The target is the response regulator MprA from Burkholderiaceae.

Target sequence: MHQPLRILVVDDHELGAQAVALAMTFAGYEAQFAFSGEDALRRLASWTPDIAILDVNMPPPNGFQLAATLRGRRDTEGIYLIAHTSMEESEVQNQGVQAGFDAFCRKGAGADPLMAIISDVQAPN

Starting nanobody, numbered sequentially along its chain: QLQLVESGGGLVQAGGSMRLSCAASRNIIFIPVGWHRQAPGKQRELVAKILVERTNYADSVKGRFTISRDNTKNTVYLQMNSLKVEDTAVYYCAATDFNAGATYWGQGTQVTVSS

In silico complex, binder last:
């Protein structure tokens, strides 16, 4: 069975969220976007991603709060969570692990680092 | 720049156990780390990988090998149990920093399993 991975992009920077989702769609993934934590939770009611790319710097619920919420729900606890932020990795390490993120990606280098992380999820080798 | 140093290899009897260590020069919590091995005349193959708390194993080592991490020491371990002669190889640890677009390799440590 060769179903495309489902990817949700959550970022209150609307053009940024749309651009990332478009890049994912062009790469062959099934992508959706949301512009807030509340909007993301509404979409999850009817569509469960395999991977969620969360901006951490958003109005509440921010990316850390959203990640923790998803980990606390049986239907979403298994989503692969990527923190996507302009902050330095050292600034987010402890909060990111505590919130339940699986990966960290710095903003600013286009979609290539995200693509590499997602490819690594698909192919353990 | 990330430096990796493997240790713990050596000679062991078939059925025995051995623990490899991979010490990193900085924090690696969000950096996937894998153990690879290369037997004589064979291509290098991924054996086990860890990222945060997610682990993956090659089918040939499932149930016998365990990868783990101690973030206070920036060290990744490979516990190898029920060793077979077929496990004889040079074992390398590798860390892939997707944000830098680079993979860093250790120098390798020899594991020899005698019958």
């Amino acid at each position: 069975m060769h179903q495309p991975l489902r990817i949700l992009v959550v970022d209150d920077h609307e053009l940024g969220a749309q651009a990332v989702a478009l890049a994912m769609t062009f790469a062959g993934y099934e992508a959706q976007f949301a512009f807030s934590g509340e909007d993301a939770l509404r979409r999850l009611a009817s569509w469960t991603p395999d991977i969620a790319i969360l901006d951490v710097n958003m109005p509440p619920p921010n990316g850390f709060q959203l990640a923790a919420t998803l980990r606390g729900r049986r239907d979403t606890e298994g989503i692969y969570l990527i923190a996507h932020t302009s902050m330095e990795e050292s600034e987010v390490q402890n909060q990111g692990v505590q919130a339940g993120f699986d990966a960290f990606c710095r903003k600013g280098a286009g979609a290539d680092p995200l693509m590499a992380i997602i490819s690594d999820v698909q192919a353990p080798n | 720049q990330l430096q990796l140093v493997e240790s713990g290899g050596g000679l062991v009897q078939a059925g025995g156990s051995m623990r490899l260590s991979c010490a990193a020069s900085r924090n690696i919590i969000f950096i996937p780390v894998g153990w690879h091995r290369q037997a004589p005349g064979k291509q290098r193959e991924l054996v086990a990988k860890i990222l945060v708390e997610r682990t993956n194993y090659a089918d040939s080592v499932k149930g016998r090998f365990t990868i783990s991490r101690d973030n206070t020491k920036n060290t990744v371990y490979l516990q190898m149990n029920s060793l077979k002669v077929e496990d004889t190889a040079v074992y390398y640890c590798a860390a892939t920093d997707f944000n830098a677009g680079a993979t860093y390799w250790g120098q390798g440590t020899q594991v020899t399993v005698s019958s």

All structures and outcomes below are predictions from a structural model, unverified by measurement.

## Step 1: F30->Y/L51->N

F30->Y/L51->N appears highly detrimental to predicted binding. In the starting design, CDR1 residue F30 nestles among target residues including V97, F101 and F104, while L51 in CDR2 grazes the target's Y80, D102 and A103. The variant cannot be placed reliably on the target. Both changes add polar groups that may be costly to bury, but their effects cannot be separated.

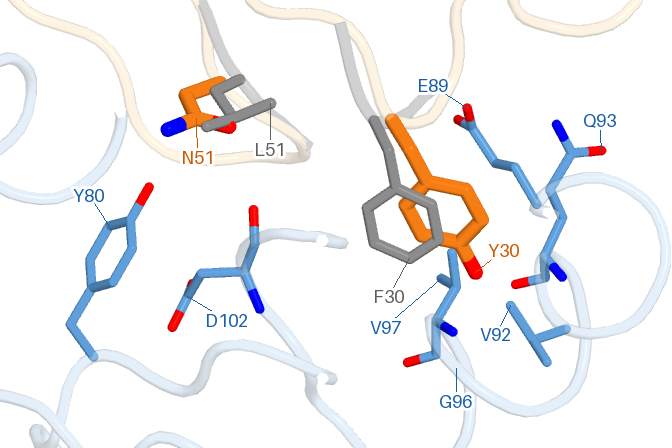
F30->Y/L51->N overlaid on the earlier pose, with old side chains gray, new ones orange, and target residues including Y80, Q93 and V97 blue. Dashes in these pictures mark polar contacts in a single prediction; a bond that most other predictions lack is treated as absent in the text.

## Step 2: L51->D/N99->Y

It seems that L51->D/N99->Y, when placed in the running best, is very unfavorable to predicted binding. N99 in CDR3 originally hydrogen-bonds to the backbone of target F104 and R106. Tyrosine probably cannot reproduce those bonds, and the new aspartate would bring negative charge near target D102. Either could explain why no dependable binding geometry emerges.

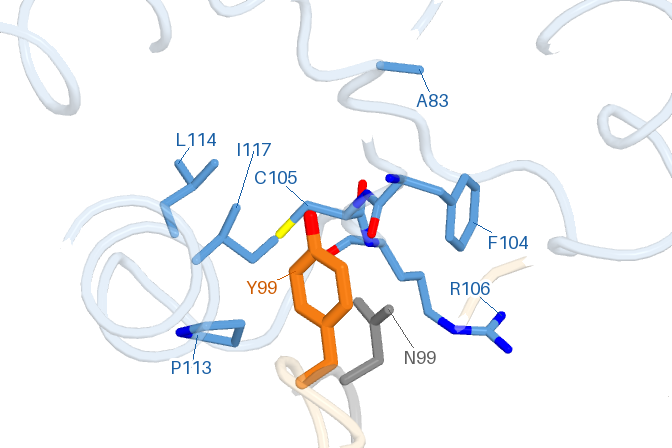
N99->Y overlaid on the earlier pose, near target F104, C105 and R106.

## Step 3: F30->L/F98->L

If F30->L/F98->L is applied to the binder, binding is predicted to fall sharply. F98 in CDR3 lies against a target helix at A116, I117 and D120, while binder F30 occupies the patch around target F104. With both rings replaced, the binder's placement is uncertain. Leucine is also hydrophobic, so at least one site seems to need a ring's size or shape.

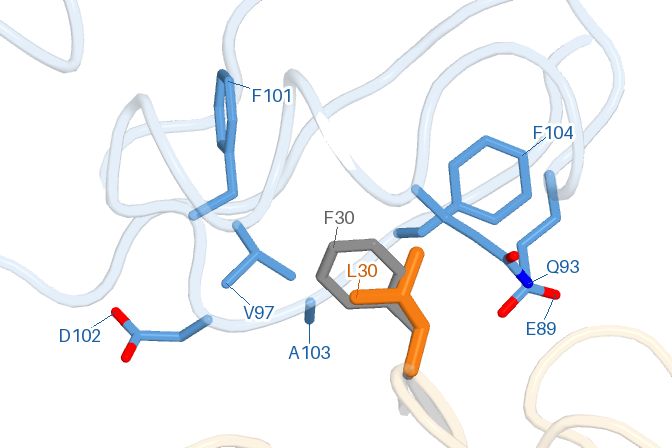
F30->L superimposed on the earlier pose, among target Q93, V97, F101 and F104.

## Step 4: L51->H/F98->K

The L51->H/F98->K change severely hurts modelled binding. It replaces the binder's lightly engaged L51 with a polar ring and puts a charge where F98 meets target A116 and I117. No convincing complex results. Lysine might pair with target D120, but it is probably a poor substitute on this otherwise nonpolar surface.

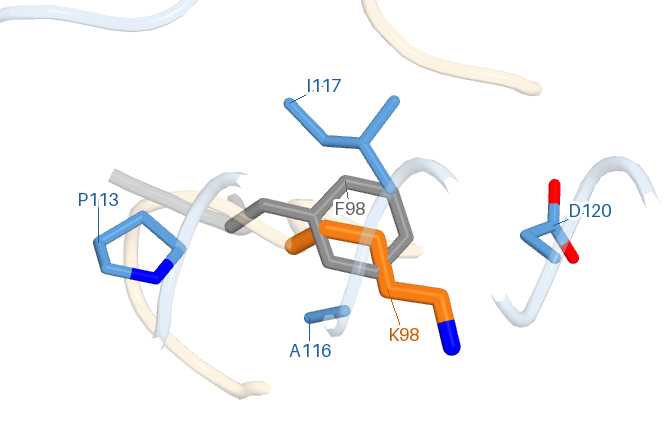
F98->K beside target P113, A116, I117 and D120.

## Step 5: P32->R/L51->I

P32->R/L51->I is expected to strengthen the complex greatly, and this variant becomes the running best. Whereas P32 in CDR1 only brushes target D120, arginine rests against it and forms a salt bridge. Binder K49, already paired with that aspartate, also fits more closely against it. Binder I51 remains as marginal as the leucine it replaces. The added charge pair is the likelier cause, although this step does not isolate it.

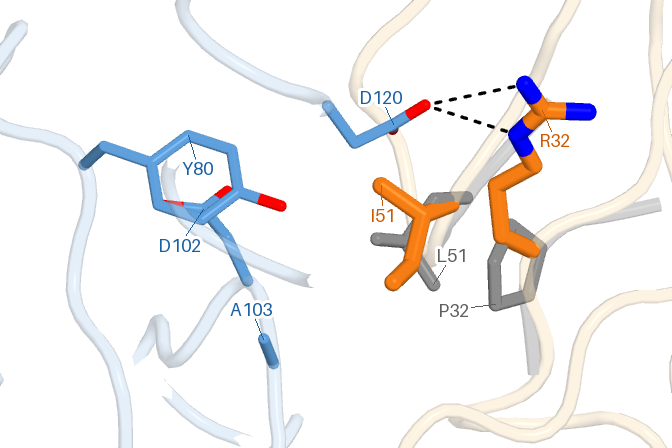
P32->R/L51->I with target Y80, D102, A103 and D120.

## Step 6: R32->S

Following R32->S, the binder is predicted to hold the target more weakly. The short, neutral serine loses the salt bridge and scarcely reaches target D120. This single change supports a contribution from the charge pair, and R32 is kept.

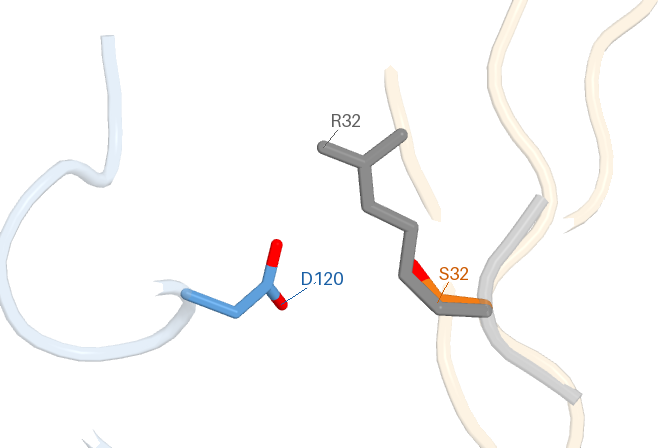
R32->S next to target D120.

## Step 7: V52->E/F98->A

V52->E/F98->A appears strongly detrimental to computed binding. Binder V52 sits against target D102, where a glutamate would probably be repelled, and alanine removes the ring covering target A116 and I117. The variant has no reliable docked arrangement, and either change could be responsible.

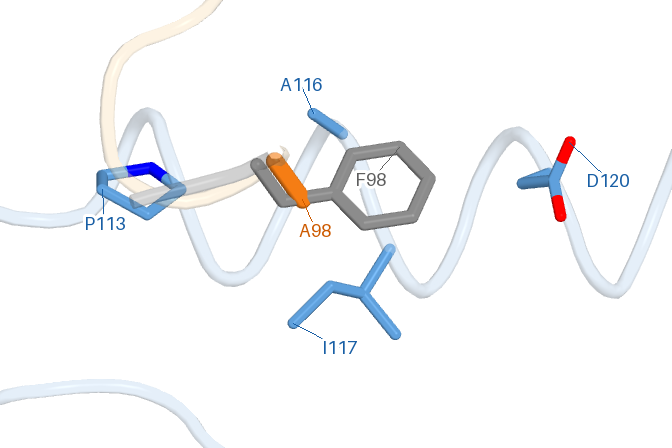
F98->A overlaid on the earlier pose, facing target A116, I117 and D120.

## Step 8: K49->N

In the running best, K49->N seems very unfavorable to predicted binding. K49 in CDR2 forms a salt bridge with target D120 and hydrogen-bonds to the backbone of D120 and A123. Asparagine loses all of this and merely skims target N125. A renewed contact between binder I29 and target V97 does not compensate. The site evidently favors lysine's reach and positive charge.

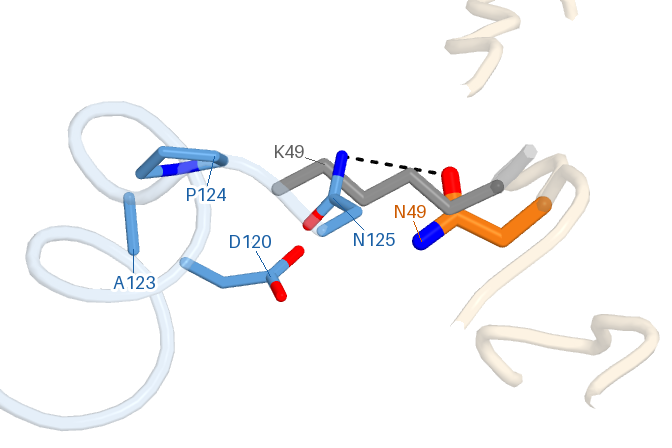
K49->N with target D120, A123, P124 and N125.

## Step 9: R54->V/A58->L

If R54->V/A58->L is applied, binding is expected to drop steeply. R54 in CDR2, despite lying near the target's positive R71, makes a salt bridge with target D102 and hydrogen bonds to the backbone of G78 and I79. Valine still touches target Y80 and D102 but loses these polar interactions. Binder position 58 gives up only a faint contact with target N125, so the lost arginine is the more plausible cause.

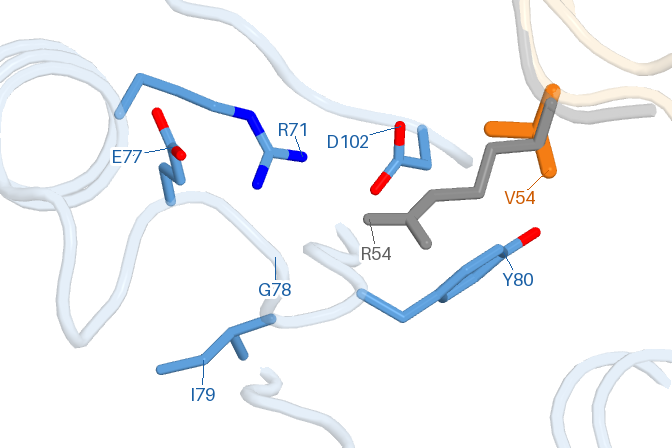
R54->V among target R71, G78, I79, Y80 and D102.

## Step 10: I29->L/I51->L

The I29->L/I51->L change helps predicted binding, and both leucines are carried forward. L29 in CDR1 contacts target V97 as well as Q93, and the restored L51 settles against target A103, which binder F30 no longer contacts. Moving the side-chain branch preserves size and hydrophobicity, so the gain probably reflects better shape at one or both positions.

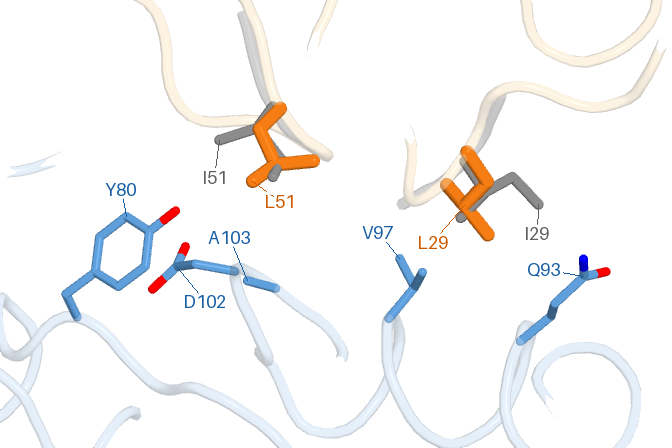
I29->L/I51->L with target Y80, Q93, V97, D102 and A103.

## Step 11: L51->I

L51->I is expected to weaken the complex, so leucine stays. Either side chain contacts target A103, and binder F30 even gains contacts with target D102 and A103, leaving the decline unexplained by contacts. The comparison does isolate a preference for leucine here, suggesting that it contributes to the gain in step 10.

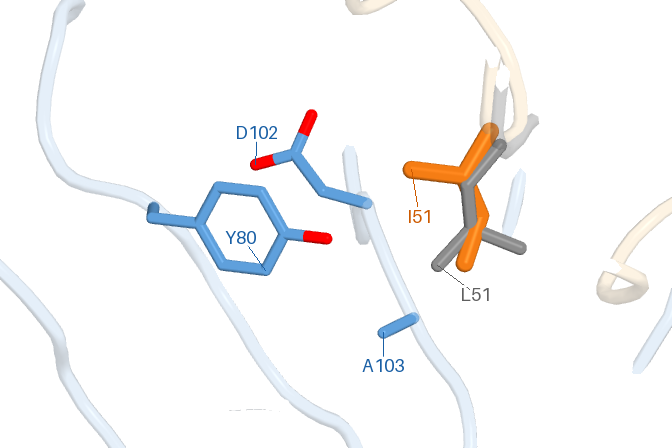
L51->I beside target Y80, D102 and A103.

## Step 12: F98->W

Following F98->W, modelled binding is much weaker. Tryptophan meets target A116, I117 and D120 just as phenylalanine does, and binder F30 regains target A103. The contacts do not account for the loss, though the larger ring may fit the helix surface less comfortably.

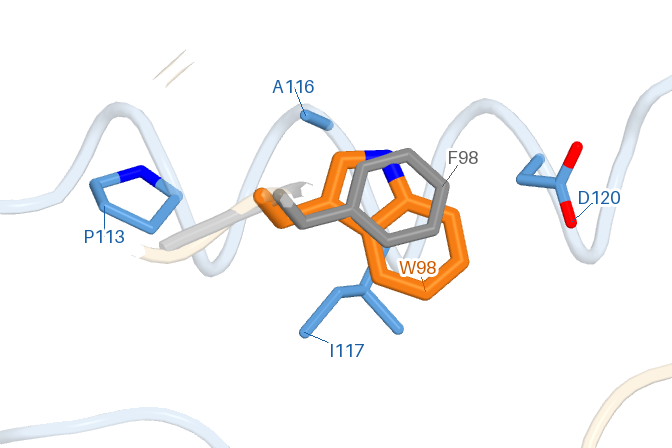
F98->W against target P113, A116, I117 and D120.

## Step 13: F30->L/R32->H

F30->L/R32->H appears highly detrimental to predicted binding. The binder loses the ring that contacts target E89, Q93 and F104, while histidine, shorter than arginine and mostly neutral, is unlikely to preserve the salt bridge to target D120. As in step 3, the placement becomes uncertain, but neither step tests F30->L alone.

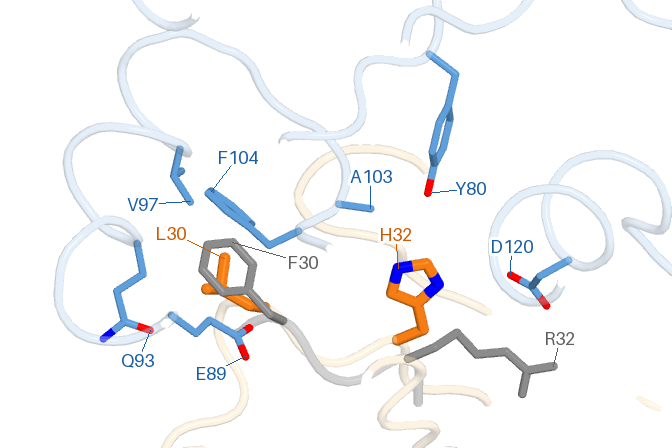
F30->L/R32->H with target E89, Q93, F104 and D120.

## Step 14: Y57->F

It seems that Y57->F is inconsequential for predicted binding, and the running best keeps its tyrosine. This CDR2 residue hydrogen-bonds to target N125 through its own backbone. The bond persists with phenylalanine, which probably explains why the hydroxyl is dispensable.

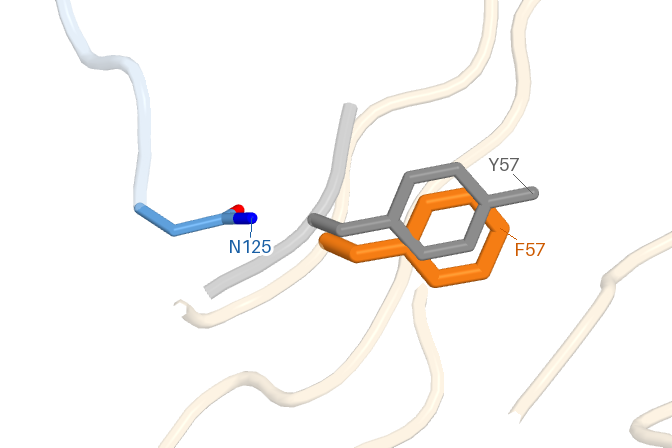
Y57->F next to target N125.

## Step 15: L29->Y

If L29->Y is applied to the binder, binding is predicted to rise, and the change joins the running best. Tyrosine keeps the contact with target Q93 but gives up V97. The neighboring binder F30 gains target V92 and A103, while binder L51 loses its hold on A103. The benefit may therefore be indirect, arising from better seating of F30.

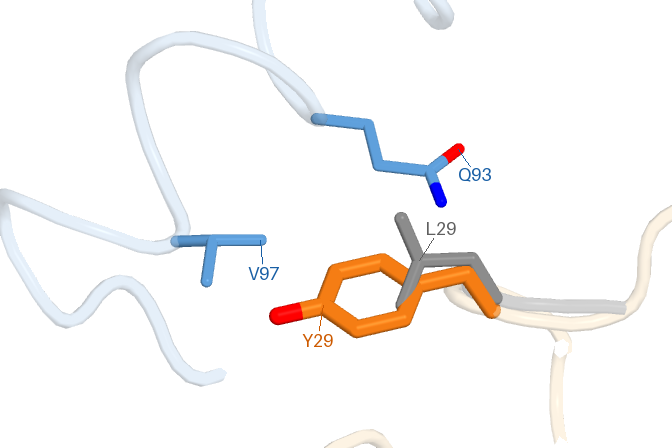
L29->Y beside target Q93 and V97.

## Step 16: R32->L/A58->S

The R32->L/A58->S change greatly hurts computed binding and is not retained. Leucine cannot form the salt bridge and makes only glancing contact with target D120. Binder position 58 stays at the fringe of target N125 as either alanine or serine. Together with step 6, this points to the lost charge pair as the likely cause.

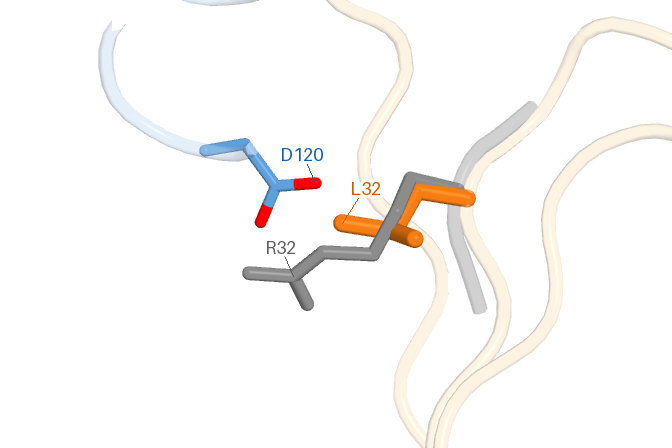
R32->L next to target D120.

## The best design and what the target favors

The best design overall comes from step 15. It differs from the start by I29->Y/P32->R, has a confidently modelled interface, and is predicted to bind far better.

Final sequence: QLQLVESGGGLVQAGGSMRLSCAASRNIYFIRVGWHRQAPGKQRELVAKILVERTNYADSVKGRFTISRDNTKNTVYLQMNSLKVEDTAVYYCAATDFNAGATYWGQGTQVTVSS

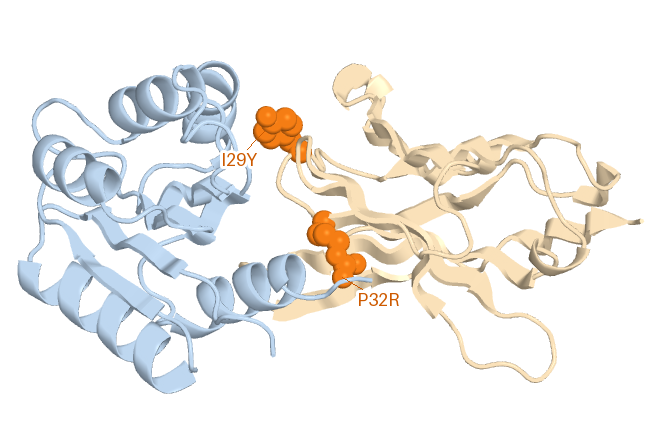
The whole final complex, with the target pale blue, the binder pale orange, and the I29->Y/P32->R side chains as orange spheres.

The predictions favor long, positively charged binder side chains facing the target's aspartates: R32 and K49 at D120, and R54 at D102. Single changes support this for positions 32 and 49, whereas the case for 54 rests on its contacts and a paired change.

They also favor phenylalanine at binder positions 30 and 98, covering the target's patch around Q93 and F104 and its helix at A116 and I117, respectively. Every variant replacing either ring fares much worse, although only F98->W is tested alone. Around these anchors, tyrosine is preferred to leucine at binder position 29, and leucine to isoleucine at 51. Binder N99 appears worth keeping for its hydrogen bonds to the target backbone, while position 57 accepts tyrosine or phenylalanine.

The predictions argue against shortening or neutralizing the binder's basic residues and against enlarging F98. Less directly, they discourage shrinking either phenylalanine or making it more polar, and placing polar or acidic side chains at binder positions 51 and 52, beside target D102.